Fitting a helical minibinder to a metal-binding protein

This site on the target, a metal-binding protein, poses a problem of mixed chemistry. Its helices present oily side chains alongside charged ones, while a glycine-rich loop exposes polar backbone. A binder must cover these surfaces while compensating for the water it displaces.

Target sequence: MKKILIVSCNNIRDNHCIGCLKCFKALSRREGEFARYKDEEVEVVGWTTCGGCPGMVIPRVMLVQELAKHYENDYDVIHLGTCMVKATTVSKCQLDLEFIKDKLQTLFGKEVVIGTHTY

Starting 86-residue minibinder: GAYEKLQKRQVKKLRKFAKRQKKYLRRLIKKAKKKGKKLLVKFLKAIIDELDQQLKNAKNYSVQELKKIMRDIKAAAKNSLKLLNQ

Computed backbone of the complex, before any changes:
């Protein structure tokens, strides 16, 4: 069993994906970055956002981490959504996802994957 | 133009705010170290690092985005103080 946290672009989630249907489809079919889980069960522990433009992702994930511990349902892997990748590469988002990945891994000792569904 | 002058003023405000907030966060780090709160120390250092990353891009942000950075850092500092006093 892998337990994952998903972090989405707030703008894209609120204005385009609405319900992150592409992420849930990719998870169910083990596509994109979820292909790593093709031979195991996956639980989505939580699903949050960057917090809006510009996102201060680290303090937001700290609060998520505290809640996960409070509810005794911690996660193993953090996925930074493909929507965040698109926002930073083909739109105006100024976040440095590699920086965020490094800080989250160092801070919490968890694997961080940049990406969810396919492009 | 008038918007560009307003944006430049807001960038200066963010830079001044960041200096004050980093001083405050460093004081919280010292207190957290004395209390042996190792995770809180790492978190406070990460907030400073993320603020510095946002400052690198300050000229690329709108007035509203610059104000949001300041609000989010204030909120993170307030929450850190709560964790320190637990």
């Amino acid at each position: 069993m892998k337990k994952i946290l998903i972090v989405s672009c707030n703008n894209i989630r609120d204005n385009h994906c609405i319900g992150c249907l592409k992420c849930f489809k990719a998870l169910s079919r083990r596509e994109g970055e979820f292909a790593r889980y093709k031979d195991e069960e996956v639980e989505v522990v939580g699903w949050t956002t960057c917090g809006g433009c510009p996102g201060m992702v680290i303090p937001r994930v700290m609060l998520v981490q505290e809640l996960a511990k409070h509810y005794e349902n911690d996660y193993d892997v953090i996925h930074l959504g493909t929507c965040m990748v698109k926002a930073t590469t083909v739109s105006k988002c100024q976040l440095d996802l590699e920086f965020i990945k490094d800080k989250l891994q160092t801070l919490f000792g968890k694997e961080v994957v940049i990406g969810t569904h396919t492009y | 133009g008038a918007y560009e002058k307003l944006q430049k003023r807001q960038v200066k405000k963010l830079r001044k705010f960041a200096k004050r907030q980093k001083k405050y966060l460093r004081r919280l780090i010292k207190k957290a170290k004395k209390k042996g709160k190792k995770l809180l120390v790492k978190f406070l250092k990460a907030i400073i690092d993320e603020l510095d990353q946002q400052l690198k891009n300050a000229k690329n942000y709108s007035v509203q985005e610059l104000k949001k950075i300041m609000r989010d850092i204030k909120a993170a500092a307030k929450n850190s103080l709560k964790l320190l006093n637990q």

All structures and binding changes here are computational predictions, not experimental observations. Each step mutates the reference, the best design so far, and is compared with it. Mutations carry forward only when the reference changes.

Q: Binder N57, in helix 2, rests against target Q94. What does N57Y do?

A: The variant ranks lower. Tyrosine still touches target Q94 but finds no new partner, so the contacts leave the drop unexplained.

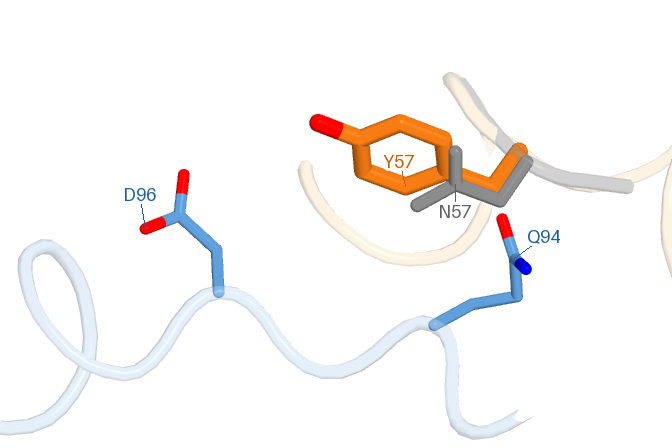
N57Y beside target Q94 and D96, with the old side chain gray, the new one orange and target residues blue. Only one of the repeated predictions is pictured each time, with dashes for its possible hydrogen bonds; the description keeps to bonds found in a majority of the models.

Q: Binder F43, in helix 2, lies against target I58, P59, M62 and L107. How does F43N fare?

A: It is predicted to diminish binding. Asparagine touches only target M62 and F108, although binder I47 picks up target P59 and M62. A small amide probably covers this oily patch less well than a ring.

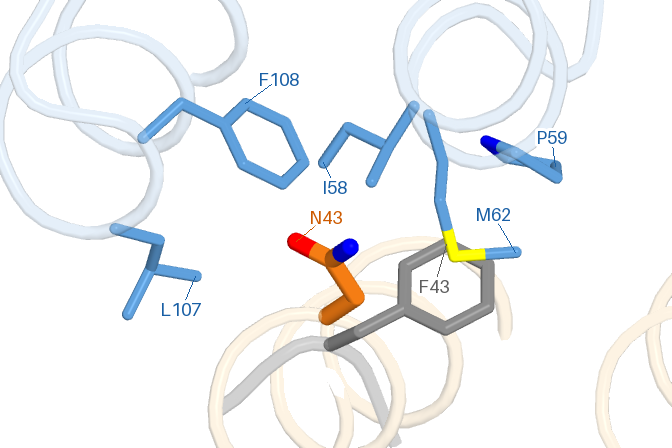
F43N with target I58, P59, M62, L107 and F108.

Q: In helix 3, binder A76 touches target P59. What follows from A76R?

A: This is a poorer predicted binder. Arginine holds no stable contact, binder A46 loses target I58, and binder K68 loses its hydrogen bond to target G52. The long, charged side chain may not fit here.

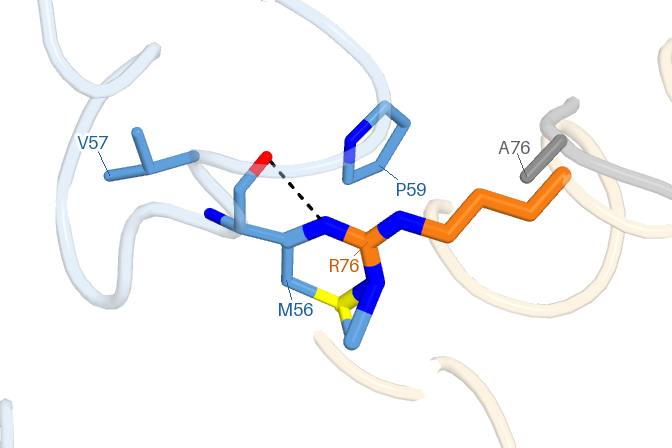
A76R near target M56, V57 and P59.

Q: Binder L39, in helix 2, only grazes target M62, K69 and L107. Does L39D matter?

A: The ranking is essentially unchanged, and the reference stays. Aspartate makes no lasting contact, which suggests that this position contributes little in the current pose.

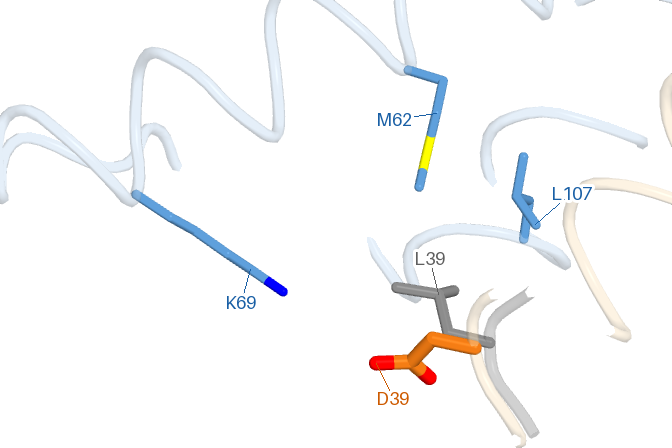
L39D near target M62, K69 and L107.

Q: Binder K68, in helix 3, hydrogen-bonds to the backbone of target G51, G52 and P54 and lies along G52, C53 and P54. What happens with K68R?

A: It is expected to reduce affinity. Arginine touches target G52 but bonds to the C53 backbone instead, and binder F43 loses target I58. The charge is preserved, so the shape of lysine's tip probably matters.

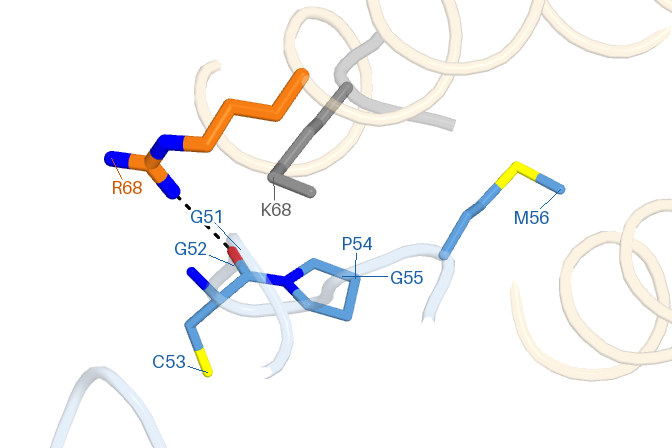
K68R at the target loop from G51 to M56.

Q: What about K68M, at the same loop-binding lysine?

A: By the model, this variant is far less likely to bind, and no reliable pose emerges. Methionine has a similar length but neither charge nor a side-chain hydrogen-bond donor, so it presumably cannot satisfy the loop's carbonyls.

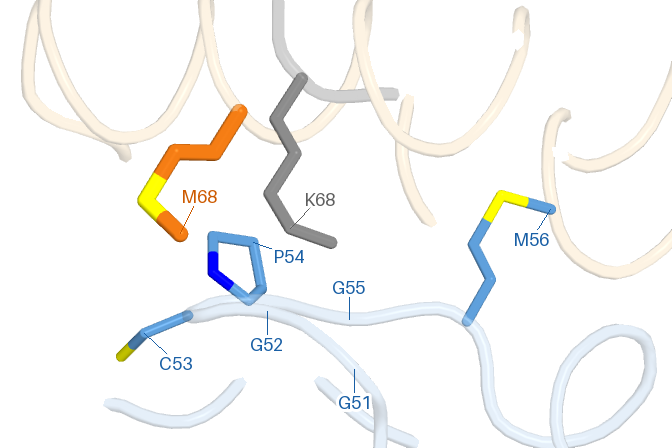
K68M with target G51, G52, C53, P54, G55 and M56.

Q: Binder Y61, in the loop between helices 2 and 3, contacts target P54 and Q94. Where does Y61S rank?

A: It ranks far lower. The model cannot place the binder with confidence. Serine is probably too short to span the two target loops as the ring does.

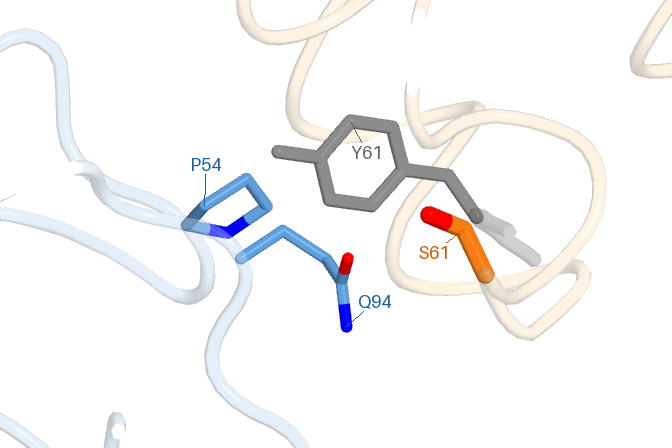
Y61S with target P54 and Q94.

Q: Binder Q53, in helix 2, leans on target F99. What is the effect of Q53V?

A: The result is a poorer predicted binder. Valine keeps target F99, but binder F43 and A46 both lose target I58. Branching close to the backbone may alter how the helix sits.

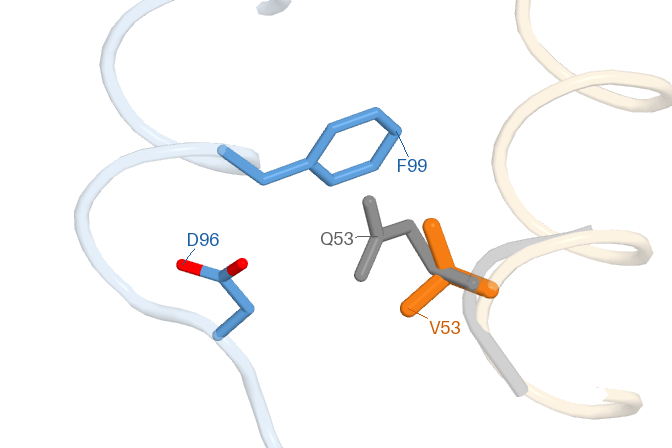
Q53V near target D96 and F99.

Q: Binder K68 donates hydrogen bonds to the target's glycine-rich loop. How does K68Q compare?

A: Binding is predicted to diminish. Glutamine touches only target G52, without those bonds, and binder Q54 and I73 lose target M56. A shorter, neutral donor seems unable to replace lysine.

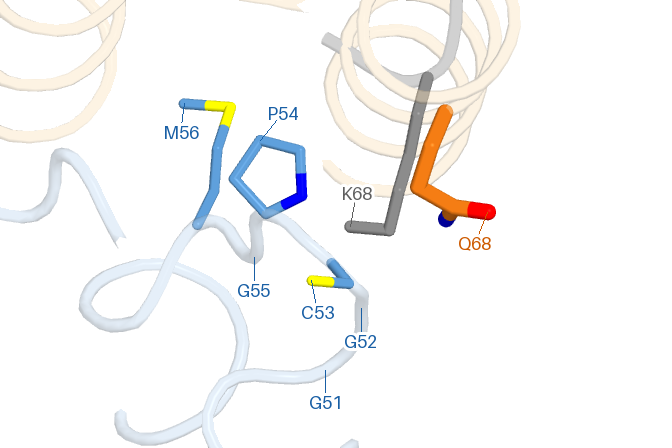
K68Q beside target residues G51 through M56.

Q: What does Q53F do at the binder glutamine that touches target F99?

A: The design ranks lower. The ring contacts target D96 and F99, but binder F43 and A46 lose target I58, and binder E50 loses its bond to the target V57 backbone. As with valine, a local change appears to unsettle contacts further along the helix.

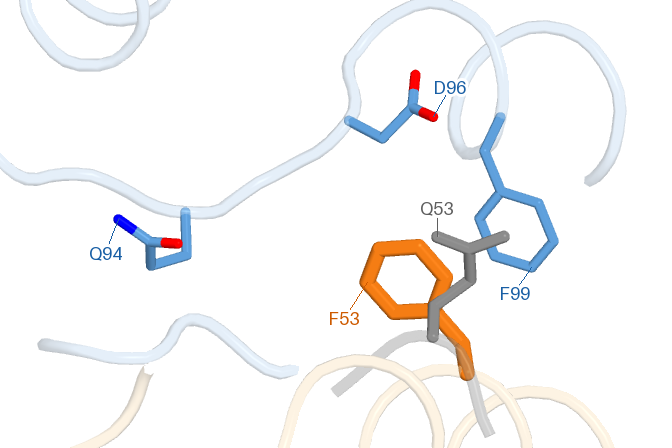
Q53F with target Q94, D96 and F99.

Q: Binder F43 covers target I58, P59, M62 and L107, while binder Q54, also in helix 2, touches target P54 and M56 and bonds to the G55 backbone. What comes of F43Y+Q54H?

A: The pair is predicted to boost binding, and this design becomes the reference. Both new residues keep their predecessors' contacts. Tyrosine preserves an aromatic face and histidine may offer a more rigid hydrogen-bonding group, but the contacts do not explain the gain, and neither mutation can be credited alone.

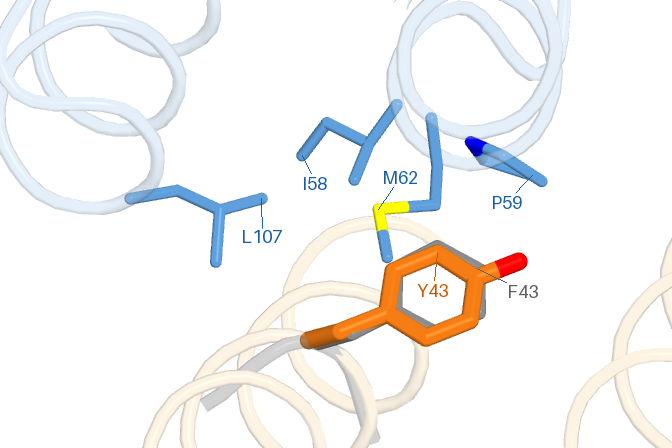
F43Y with target I58, P59, M62 and L107.

Q: Binder L83, in helix 3, sits against target E66. How does L83M fare?

A: It ranks higher and joins the reference. Methionine contacts target M62 instead, perhaps because its flexible, unbranched chain reaches that nonpolar partner more easily.

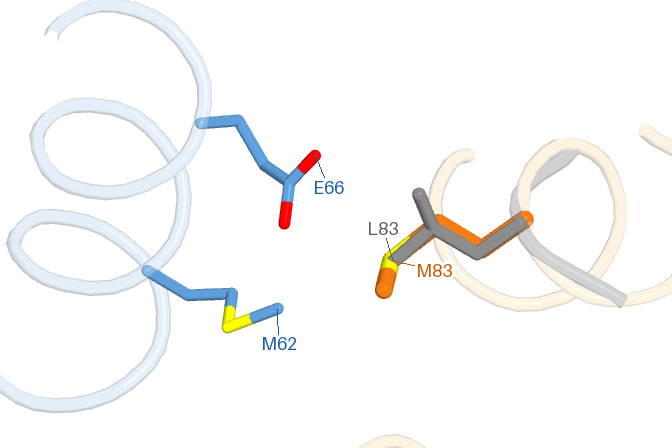
L83M near target M62 and E66.

Q: Binder L39 now touches target M62 and L107. Binder D49, in helix 2, contacts target F99 and forms a salt bridge with target K103. What does L39K+D49P do?

A: Together they are expected to reduce affinity. Lysine gains a salt bridge to target E66, while proline touches target F99 and K103 without one. Binder Y43 loses target I58 and L107, and binder E50 loses target F99. Proline may distort the helix, though this step does not separate the mutations.

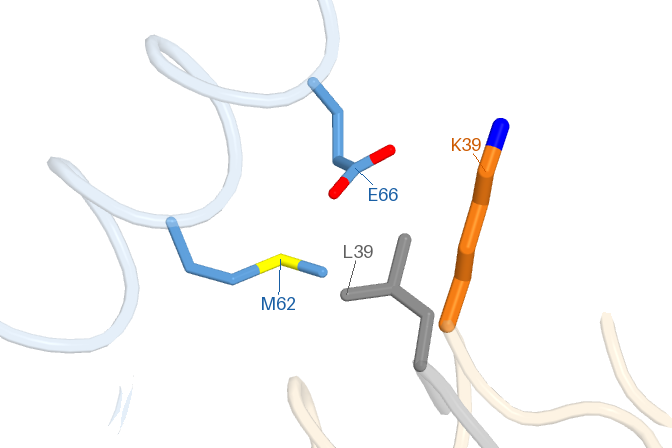
L39K near target M62 and E66, with the old binder overlaid on the new pose.

Q: Binder L39 meets target M62 and L107, and binder A46, in helix 2, meets target I58. What happens with L39V+A46I?

A: The model finds this variant less likely to bind. Valine shifts to target E66, and isoleucine reaches target I58, P59, L107 and F108. Binder K42 also gains contacts, but binder Y43 loses target I58 and L107, and binder D49 loses target F99. The bulkier isoleucine may displace the tyrosine, although either mutation could be responsible.

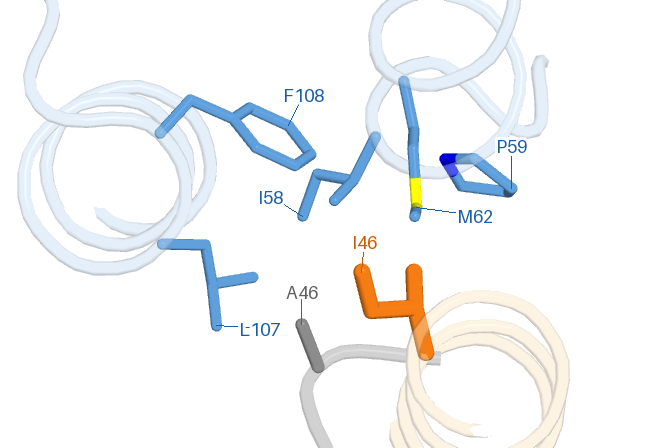
A46I with target I58, P59, M62, L107 and F108.

Q: Binder I47, in helix 2, only brushes target M56. What follows from I47F?

A: It gives a better predicted binder, which becomes the reference. The ring lies against target M56 and P59, probably filling spare space. Binder L39 gains target F108, binder I69 gains target M56, and binder N57 bonds to the target Q94 backbone. Binder K68 stops resting on target P54 but keeps its hydrogen bonds.

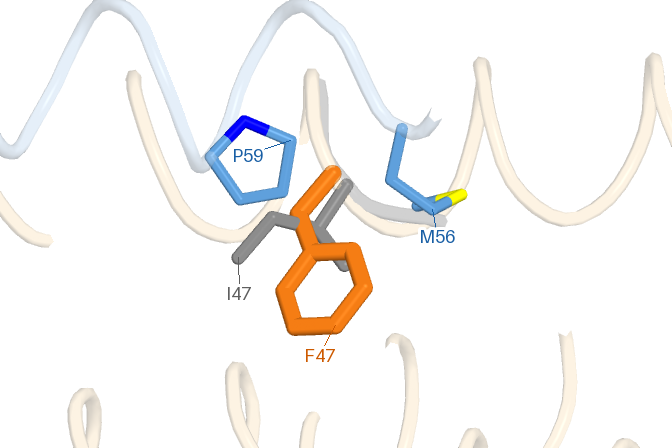
I47F beside target M56 and P59.

Q: Binder Y61 still spans target P54 and Q94. How does Y61D compare?

A: It is predicted to diminish binding sharply. Aspartate has no stable contact. Binder L39 loses target L107 and F108 and binder Y43 loses target I58, while contacts form with target M62, L63 and E66. As with serine, losing the ring seems to remove an anchor.

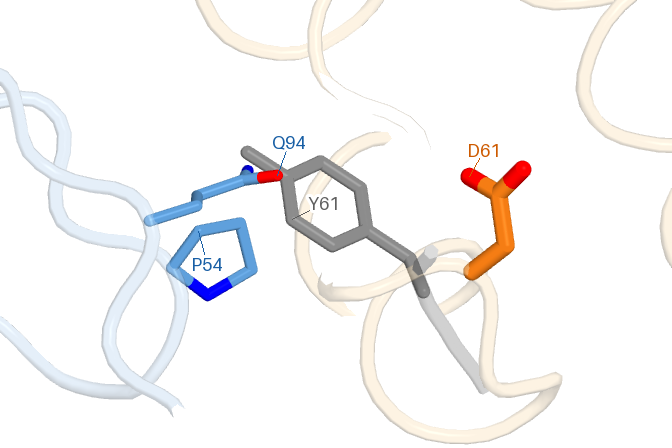
Y61D with target P54 and Q94.

The best design overall carries F43Y+I47F+Q54H+L83M. It ranks far higher than the start, and its interface is confidently predicted.

Final sequence: GAYEKLQKRQVKKLRKFAKRQKKYLRRLIKKAKKKGKKLLVKYLKAFIDELDQHLKNAKNYSVQELKKIMRDIKAAAKNSLKMLNQ

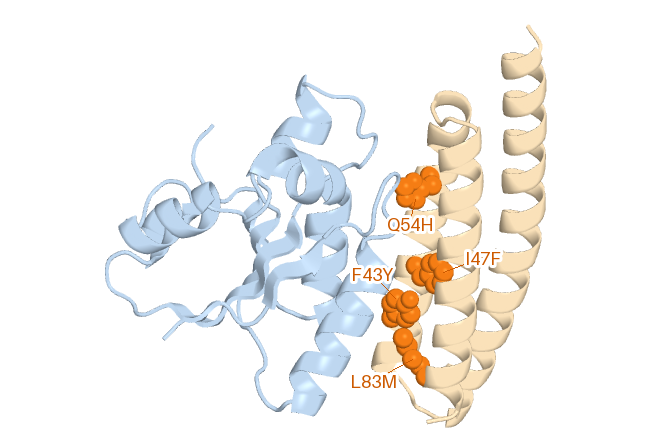
The whole final complex, with the target pale blue, the binder pale orange and side chains that differ from the start as orange spheres.

The predictions favor a binder that covers the target's oily surface with aromatic rings at binder positions 43 and 47 and a flexible methionine at 83. At the target loops they favor binder lysine at 68 for backbone hydrogen bonds and tyrosine at 61 as a bridge. Histidine at 54 is supported only together with tyrosine at 43. The best design also retains binder E50 against the backbone of target V57 and I58, and binder D49 paired with target K103.

The model most strongly disfavors a small polar residue at binder position 61 or methionine at 68. It also argues against arginine or glutamine at 68, asparagine at 43, valine or phenylalanine at 53, tyrosine at 57 and arginine at 76. Proline at 49 and added bulk at 46 are suspect, though each appears only in a pair. Overall, the predictions favor added nonpolar coverage that leaves the existing anchors and backbone hydrogen bonds in place.